# Side-chain substitutions in a minibinder against a purine NTP pyrophosphatase

The target was the non-canonical purine NTP pyrophosphatase from a Euryarchaeota archaeon.

Target sequence: MSLEHLDVGVDSPMFMIRKLRFVTSNVGKLAEAQDFLLPAGLTVEGVSRDIILQVVEPQSPSLKTISSSKLEQVLSLFDDDGVPTFVEDAGLFIEAWGGFPGPFSSFAHSTLGCSGLISLMRGLSDRRAHFKAVIAMHLDGQTHHFEGRIDGSIAQSIDGDEGFGFDPIFIPEGESSTFARLGDSYKRRHSHRTRALENLLRLLVQDE

Starting binder sequence: PSIADLFKLFQEYYEYLEASGADDFDFDRFAELMDEFGIDDDDFDIDDLEASVDDDESAIDKLLRVFAVMLERLAQ

The predicted pose of the binder on its target:
């Protein structure tokens, strides 16, 4: 730790932050955030089902718009207790399909599933894809956005049983196995979500 | 039709709903957009798509249901 951090920390509430609130219905997303931020001394808490049920997932072609809308809804439900609060929207983008499903990944997963998506990709040579996440966080009366992306490809077949969503069909760049085969310990350190969380953490602990 | 074409069709109709503020799904206009993307009755019958939605659904929910039907048929 440098003296520059200590000097900035005296004037910045970010160095006093020990707890964050992550509003999500997805236990996998919550677990990823908890595992990533705990070594930095940050406790990530979820919220009750009653609160989750009051947040309407908007339909939009923009992850940033969705994350922003979710955050606004969440903030209307809480008295400001000083705990930084964030939400996240993420999706799988397939290059040959102009980015589909993208922000509509939950819809695509609930309708097509991994098997349907694999079937639709049968015979395609261009299998490039990426996962992207956008976090929206309220801190000290301000909204911040953090993006994370990991490039890869769509597998020829479903593989692995860890993780969630389209993890069984996505092979991250530099690997030969899907997220679901590589497992939760890999994904919680090497994902679009952890890359977005790195930028969030940089805001909280680094001074520029 | 490709998934990319269907996705563009979906996005174009979504933008129309946002711009117009329409509260119901206009199947005539959707069919016109289908034609613009080269998607015709041989690919998808508009009457079958119309039958796939419930009258009490919002315009956005109808769009998503229509899109789901189209995707499921391509997956087969």
């Amino acid at each position: 730790m440098s003296l520059e951090h200590l000097d900035v920390g005296v004037d910045s509430p970010m160095f006093m932050i020990r707890k964050l609130r992550f509003v999500t219905s997805n236990v996998g997303k919550l677990a990823e955030a908890q595992d990533f931020l705990l070594p930095a001394g940050l406790t990530v808490e979820g919220v009750s089902r009653d609160i989750i049920l009051q947040v309407v997932e908007p339909q939009s072609p923009s992850l940033k718009t969705i994350s922003s809308s979710k955050l606004e809804q969440v903030l209307s439900l809480f008295d400001d207790d000083g705990v930084p609060t964030f939400v996240e929207d993420a999706g799988l983008f397939i290059e040959a399909w102009g980015g589909f499903p993208g922000p509509f990944s939950s819809f695509a997963h609930s309708t097509l599933g991994c098997s349907g998506l694999i079937s639709l990709m049968r015979g395609l040579s261009d299998r490039r894809a990426h996962f992207k996440a956008v976090i929206a966080m309220h801190l000290d009366g301000q909204t911040h956005h953090f993006e994370g992306r990991i490039d890869g490809s769509i597998a020829q077949s479903i593989d692995g049983d860890e993780g969630f969503g389209f993890d069984p069909i996505f092979i991250p760049e530099g690997e030969s196995s899907t997220f679901a085969r590589l497992g939760d310990s890999y994904k919680r350190r090497h994902s679009h979500r952890t890359r977005a969380l790195e930028n969030l953490l940089r805001l909280l602990v680094q001074d520029e | 039709p490709s998934i990319a074409d269907l996705f563009k069709l979906f996005q174009e109709y979504y933008e129309y709903l946002e711009a117009s503020g329409a509260d119901d799904f206009d199947f005539d206009r959707f069919a016109e957009l289908m034609d613009e993307f080269g998607i015709d009755d041989d690919d998808f019958d508009i009457d079958d798509l119309e039958a796939s939605v419930d009258d009490d659904e919002s315009a956005i929910d109808k769009l998503l249901r229509v899109f789901a039907v189209m995707l499921e048929r391509l997956a087969q």

All structures and binding outcomes described here were computed, and none was verified by experiment.

## Helix 1 and the target loops

The first candidate carried Phe10Val, which replaced a ring in the binder's helix 1 that lay against target Phe104. After this substitution, the binder was predicted to show about the same affinity as the starting design. Val10 made no steady contact with the target, suggesting that the ring had contributed little. The starting design remained the parent sequence, the best so far and the basis for the next candidate.

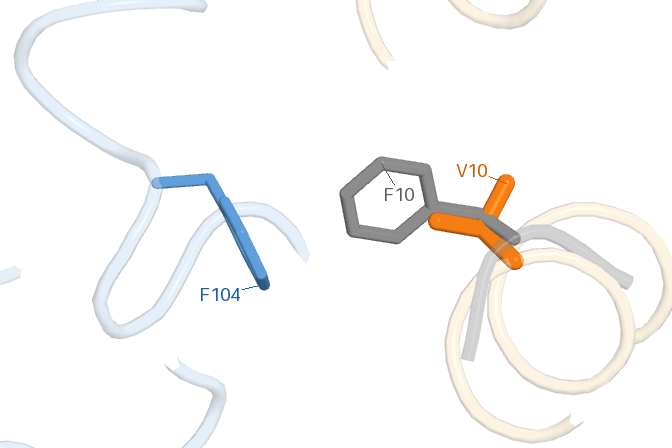
Phe10Val beside target Phe104, with the old side chain in gray, the new one in orange and the target in blue. The close-ups each come from a single predicted structure, whose polar contacts are dashed; only those that persist from model to model count as bonds in the text.

Phe7Ile/Phe67Gln replaced two binder rings: Phe7, which touched target Gly98, Gly99, Phe100 and Phe104, and Phe67 of helix 4, which also met Phe100. For this variant, binding was expected to be weaker than that of the parent sequence. No reliable bound arrangement emerged. Loss of aromatic packing around target Phe100 was a plausible cause, although the two substitutions could not be separated.

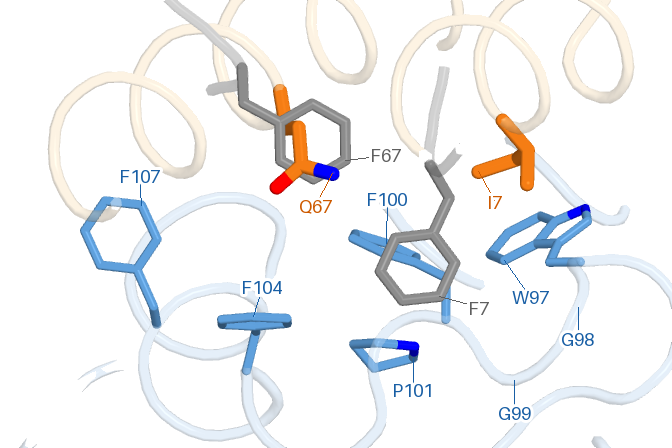
Phe7Ile/Phe67Gln with target Trp97 through Pro101, Phe104 and Phe107.

Ala4Gly removed a methyl group that rested on target Trp97. Predicted binding after the substitution was essentially the same. Gly4 only grazed the tryptophan, so this small contact appeared dispensable in the starting design. The parent sequence kept its alanine.

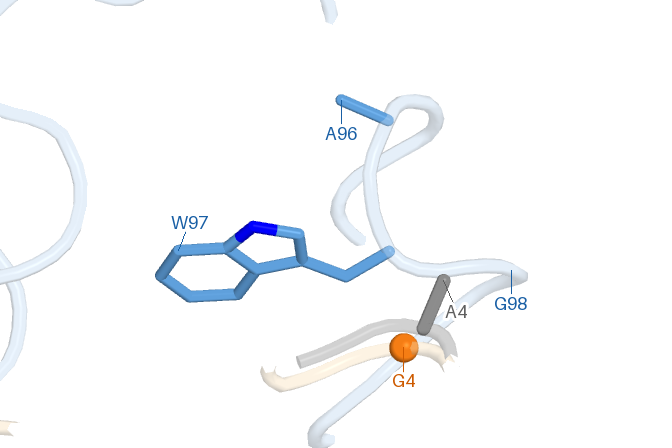
Ala4Gly next to target Ala96, Trp97 and Gly98.

Tyr14Val shortened a binder side chain that lay against target Pro61. For this variant, the modelled strength of binding persisted at about its previous level. Val14 merely brushed target Gln59, which implied that the tyrosine's contact with the proline had been worth little. The substitution was not carried forward.

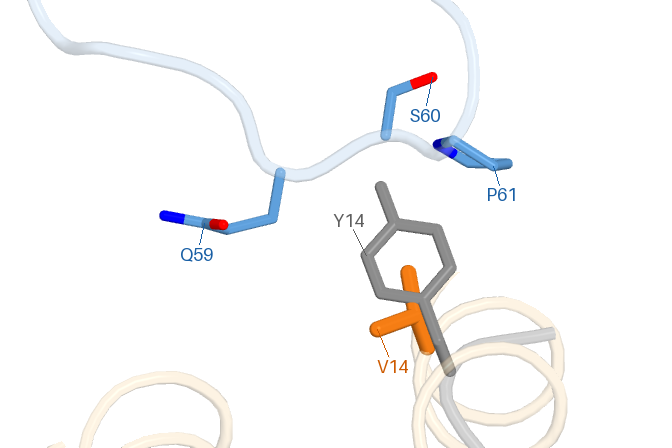
Tyr14Val near target Gln59, Ser60 and Pro61.

## Helix 4 and its neighbours on helix 1

Tyr14Met/Leu64Phe changed the same tyrosine beside target Pro61, together with a helix 4 leucine that touched target Gln59 and Phe107. The sequence containing both substitutions was predicted to bind far more tightly, and it became the parent sequence.

Phe64 kept the leucine's partners and also reached target Phe104, as did Met14. Elsewhere, binder Leu71 gained a contact with target Phe107 and binder Glu72 with target Thr111, while binder Phe7 lost target Gly99. A broad ring spanning two target phenylalanines could plausibly have buried more nonpolar surface than leucine, but this candidate did not isolate either substitution.

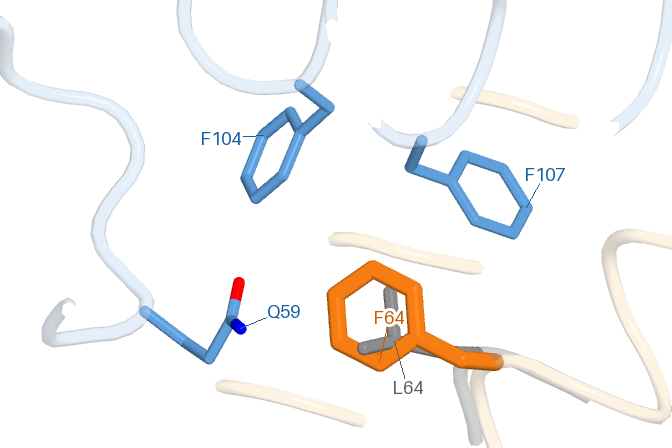
Leu64Phe among target Gln59, Phe104 and Phe107.

Ile3Pro/Ala4Ile/Ala75Tyr altered both ends of the binder. Ile3 had touched target Trp97, Phe100 and Leu120, and Ala4 had touched Trp97. Ala75 had rested on Leu120 and formed a backbone hydrogen bond with target Ser119. After these substitutions, the binder showed a large predicted loss in affinity relative to the parent sequence and could not be placed on the target with confidence. Proline may have disturbed the start of helix 1, or the larger side chains may have crowded sites suited to alanine.

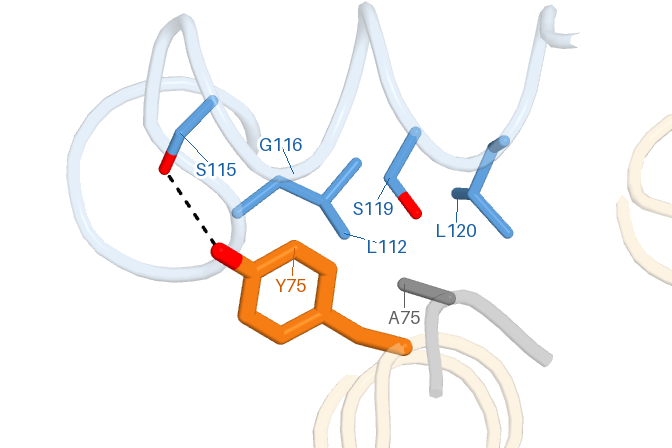
Ala75Tyr with target Leu112, Ser115, Gly116, Ser119 and Leu120.

Ala75Pro changed only the alanine beside target Ser119 and Leu120. For this variant, binding was expected to be weaker than that of the parent sequence. Pro75 lacked the hydrogen bond and scarcely reached Leu120, and binder Glu72 lost target Thr111. Proline has no amide hydrogen and restricts the backbone, so it probably distorted the end of helix 4.

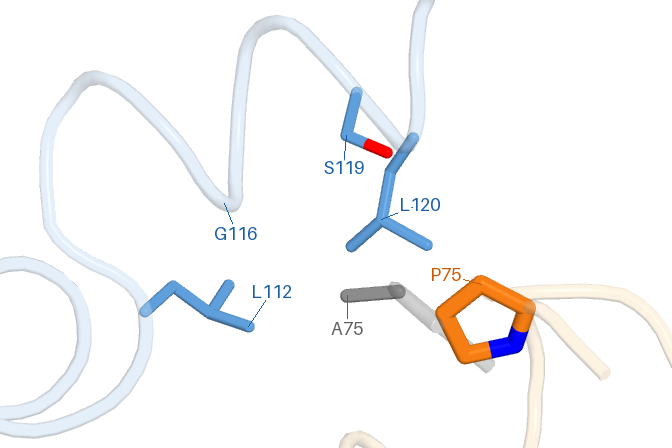
Ala75Pro facing target Leu112, Gly116, Ser119 and Leu120.

Phe64Ile removed the binder ring that contacted target Gln59, Phe104 and Phe107. Computed binding after the substitution was weaker. Ile64 retained Gln59 and Phe107 but, like the original leucine, missed Phe104. Helix 4 also lost its contacts with target Thr111 and Leu112 and its hydrogen bond to Ser119. New contacts from helix 1 to target Ser60, Pro61 and Gly99 evidently did not compensate. This supported the inference that Phe64 had contributed to the earlier gain.

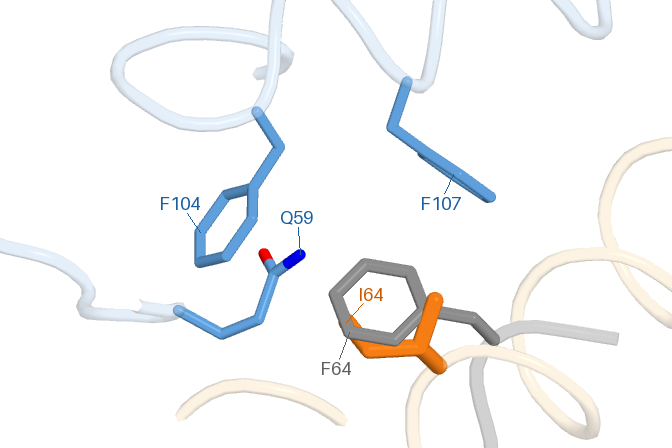
Phe64Ile among target Gln59, Phe104 and Phe107.

Leu74Phe enlarged a binder residue that only skimmed target Leu120. For this variant, the predicted strength of binding shrank sharply. Phe74 engaged Leu120 no better. Binder Glu72 lost target Thr111 and binder Ala75 lost its hydrogen bond, although binder Phe7 regained target Gly99. The local contact did not explain so large a loss, but the ring may have shifted the end of helix 4.

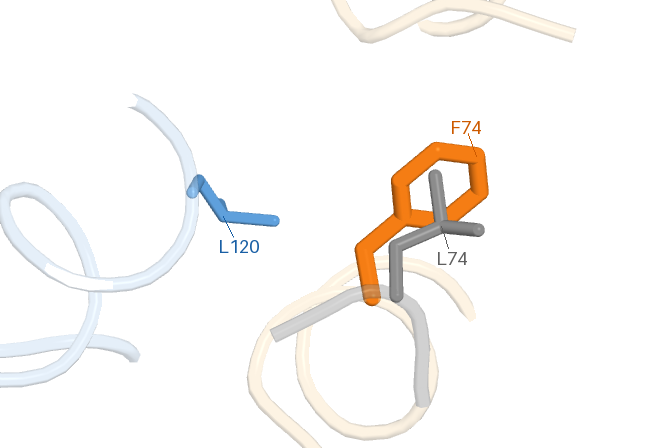
Leu74Phe beside target Leu120.

## The aromatic surface from target Trp97 to Phe107

Ala4Gly was examined again, now in the parent sequence bearing Met14 and Phe64, where the alanine still lay on target Trp97. The sequence containing glycine bound more loosely in the prediction. As before, Gly4 hardly met the tryptophan. The missing methyl group, or glycine's low helix propensity, may have mattered more in this background, but the contacts did not reveal why the two outcomes differed.

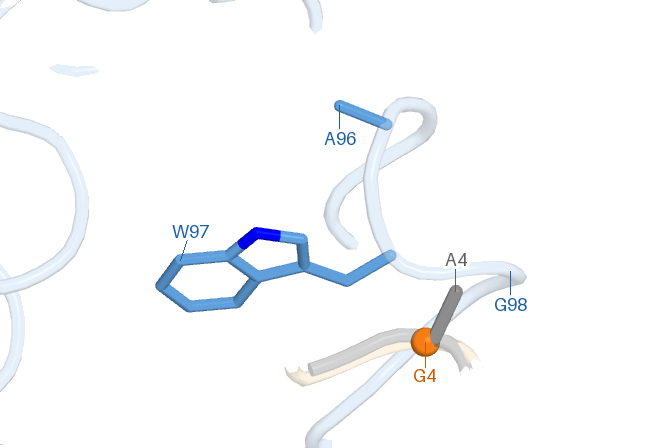
Ala4Gly with target Ala96, Trp97 and Gly98.

Ala68Ser added a hydroxyl group to a helix 4 residue seated against target Phe107. After this substitution, the binder showed a computed loss in affinity relative to the parent sequence. Ser68 touched both Phe107 and target Thr111, while binder Glu72 lost its own contact with Thr111. Placing a polar group against a largely nonpolar surface probably cost more in desolvation than the added contact returned.

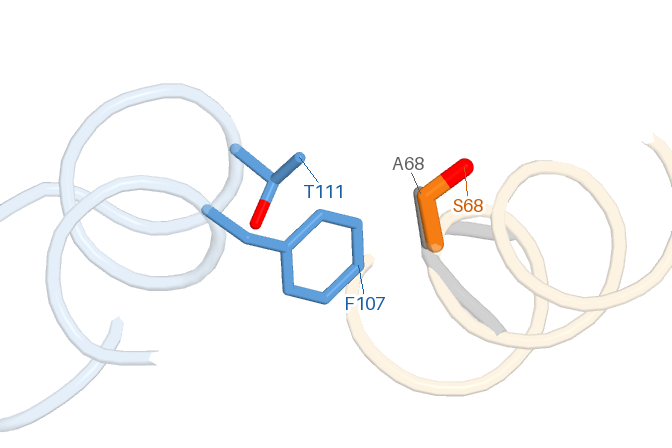
Ala68Ser opposite target Phe107 and Thr111.

Phe7Leu put an aliphatic side chain in place of the binder ring lying on target Gly98, Phe100 and Phe104. For this variant, binding was expected to be far weaker than that of the parent sequence. The complex could not be modelled reliably, as had happened with the candidate containing Ile7. Hydrophobicity alone therefore seemed insufficient, and the site probably required the reach and flat face of a ring.

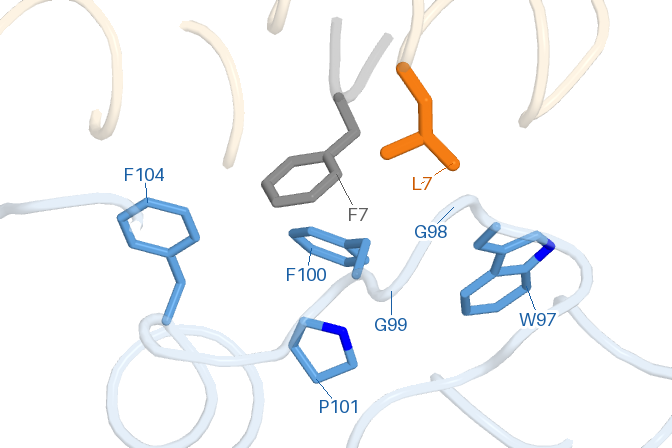
Phe7Leu with target Trp97 through Pro101 and Phe104.

Phe7Tyr added a hydroxyl group to that same ring over target Gly98, Phe100 and Phe104. Predicted binding after the substitution was far stronger, and this candidate became the parent sequence. Tyr7 touched the same residues, so the contacts did not account for the gain. Tyrosine preserved the aromatic face, and its polar tip may have suited the neighbouring loop backbone, although no hydrogen bond was identified.

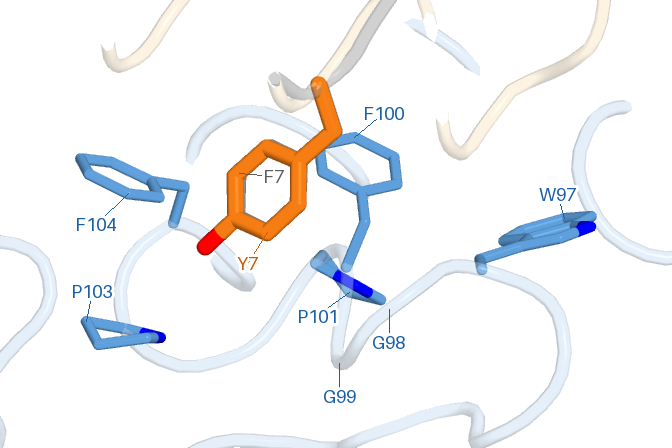
Phe7Tyr with target Trp97 through Pro101, Pro103 and Phe104.

## The patch around target Phe100 and Leu120

Ile3Val trimmed one carbon from the binder residue nestled among target Trp97, Phe100 and Leu120. For this variant, the modelled strength of binding grew, and Val3 entered the parent sequence. Valine kept the same partners, while binder Leu74 now settled against Leu120. The smaller branched side chain may have allowed the ends of helices 1 and 4 to fit more closely around that target leucine.

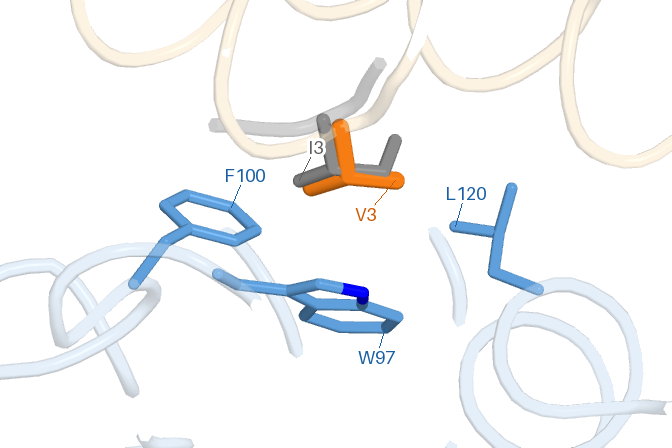
Ile3Val among target Trp97, Phe100 and Leu120.

Leu71Met/Leu74Gln replaced two helix 4 leucines, the first touching target Phe100, Phe107 and Leu112 and the second target Leu120. The sequence containing this pair was predicted to bind far more loosely. Met71 no longer reached Phe107, and Gln74 made only marginal contact with Leu120. Binder Val3, Phe67 and Glu72 also lost target Phe100, Phe107 and Thr111, respectively. A flexible methionine and a polar glutamine together appeared to loosen the whole hydrophobic face, though their separate effects were unknown.

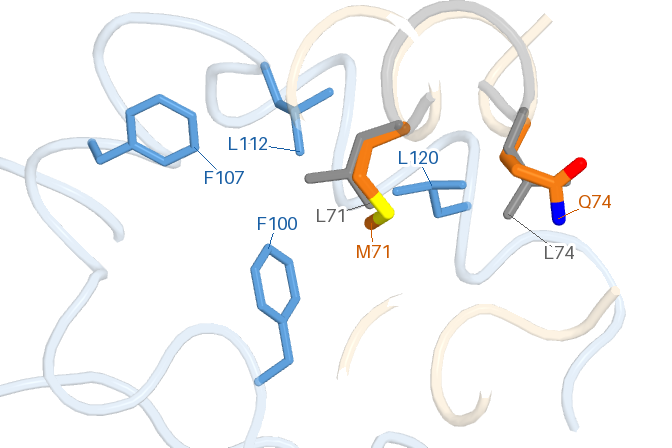
Leu71Met/Leu74Gln against target Phe100, Phe107, Leu112 and Leu120.

## The flanks at target Gln59, Trp97 and Thr111

Met14Gln exchanged the binder methionine on target Phe104 for a polar residue of similar length. After this substitution, the binder showed approximate parity in predicted affinity with the parent sequence, which was retained. Gln14 only brushed target Gln59 and Phe104. Together with Tyr14Val, this suggested that position 14 could give up its contacts at little cost.

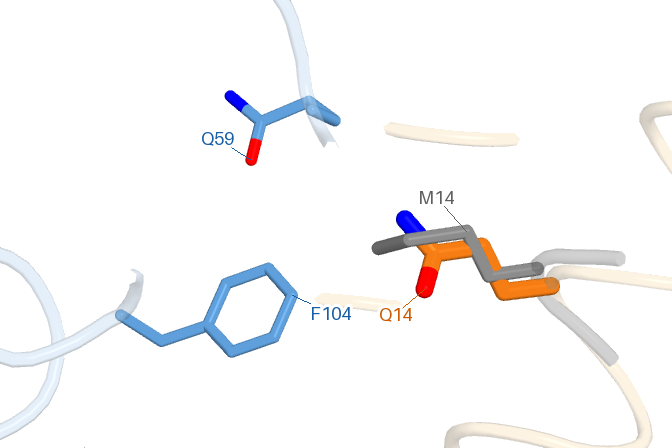
Met14Gln near target Gln59 and Phe104.

Val3Met/Ala4Tyr/Ala68Trp enlarged three small binder residues. Val3 had contacted target Trp97, Phe100 and Leu120, Ala4 had contacted Trp97, and Ala68 at this stage met target Phe107 and Thr111. For this variant, binding was expected to be much weaker than that of the parent sequence. Met3 lost Leu120, Tyr4 added target Gly98, and Trp68 found no new partner, while binder Glu72 lost Thr111. The combined bulk may have held the helices away from the target, but no single substitution could be blamed.

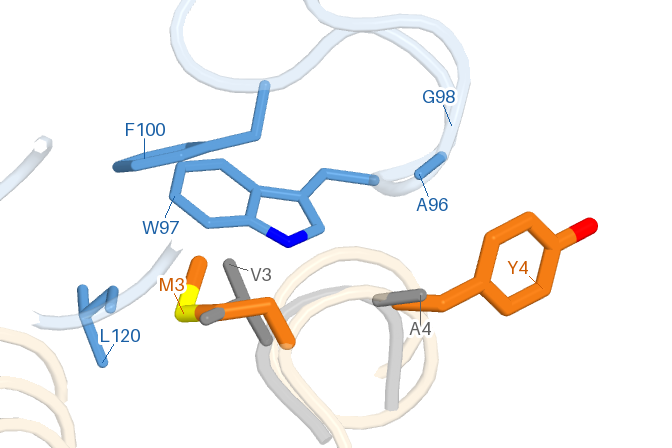
Val3Met/Ala4Tyr with target Ala96, Trp97, Gly98, Phe100 and Leu120.

Gln11Leu/Met14Phe/Glu72Leu changed a binder glutamine that grazed target Pro61, the methionine on target Phe104 and the glutamate on target Thr111. Computed binding after these substitutions was stronger, and all three were carried forward. Leu11 lightly touched Pro61 and Phe104, Phe14 lay along target Gln59, Ser60 and Pro61, and Leu72 kept the contact with Thr111. More nonpolar surface at the flanks was a plausible reason. The gain could not be assigned to the new ring alone, particularly since removing a tyrosine from that position had changed little.

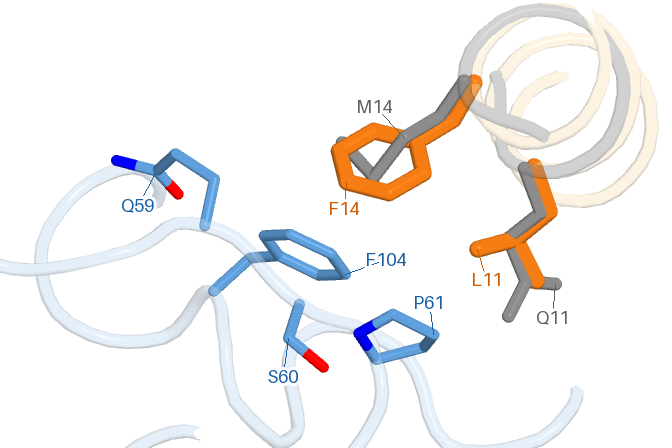
Gln11Leu/Met14Phe beside target Gln59, Ser60, Pro61 and Phe104.

## The interface as a whole

The best design overall carried Ile3Val/Phe7Tyr/Gln11Leu/Tyr14Phe/Leu64Phe/Glu72Leu relative to the start. It was predicted to bind far more strongly than the starting design, and its interface was modelled with confidence.

Final binder sequence: PSVADLYKLFLEYFEYLEASGADDFDFDRFAELMDEFGIDDDDFDIDDLEASVDDDESAIDKLFRVFAVMLLRLAQ

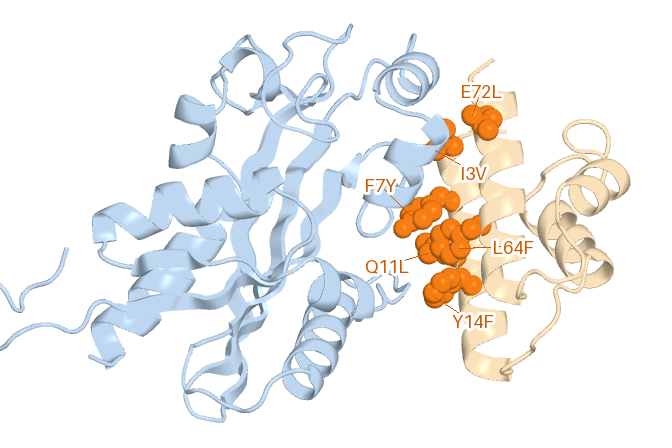
The final complex, with the target in pale blue, the binder in pale orange and the side chains that differ from the start as orange spheres.

The predictions favored a binder that covered the target's Trp97, Phe100, Phe104, Phe107 and Leu120 with a closely fitted, mostly nonpolar face formed by helices 1 and 4. Aromatic rings were preferred at two binder positions: tyrosine ahead of phenylalanine at 7, and phenylalanine at 64, where it spanned target Phe104 and Phe107. Around them, the preferred residues were compact, with valine at 3 and alanine at 4, 68 and 75, the last preserving the backbone hydrogen bond to target Ser119. Binder Phe67, Leu71 and Leu74 completed the face, although the first two were only ever changed alongside other residues. At the flanks, positions 10 and 14 tolerated valine in the starting design, and Leu11, Phe14 and Leu72 were favored as a group.

The predictions argued against aliphatic replacements for the rings at 7 and 64, serine at 68, phenylalanine at 74, proline at 75 and, once the interface had improved, glycine at 4. They also disfavored the combinations that brought glutamine into the helix 4 face or loaded several of the compact positions with bulky side chains.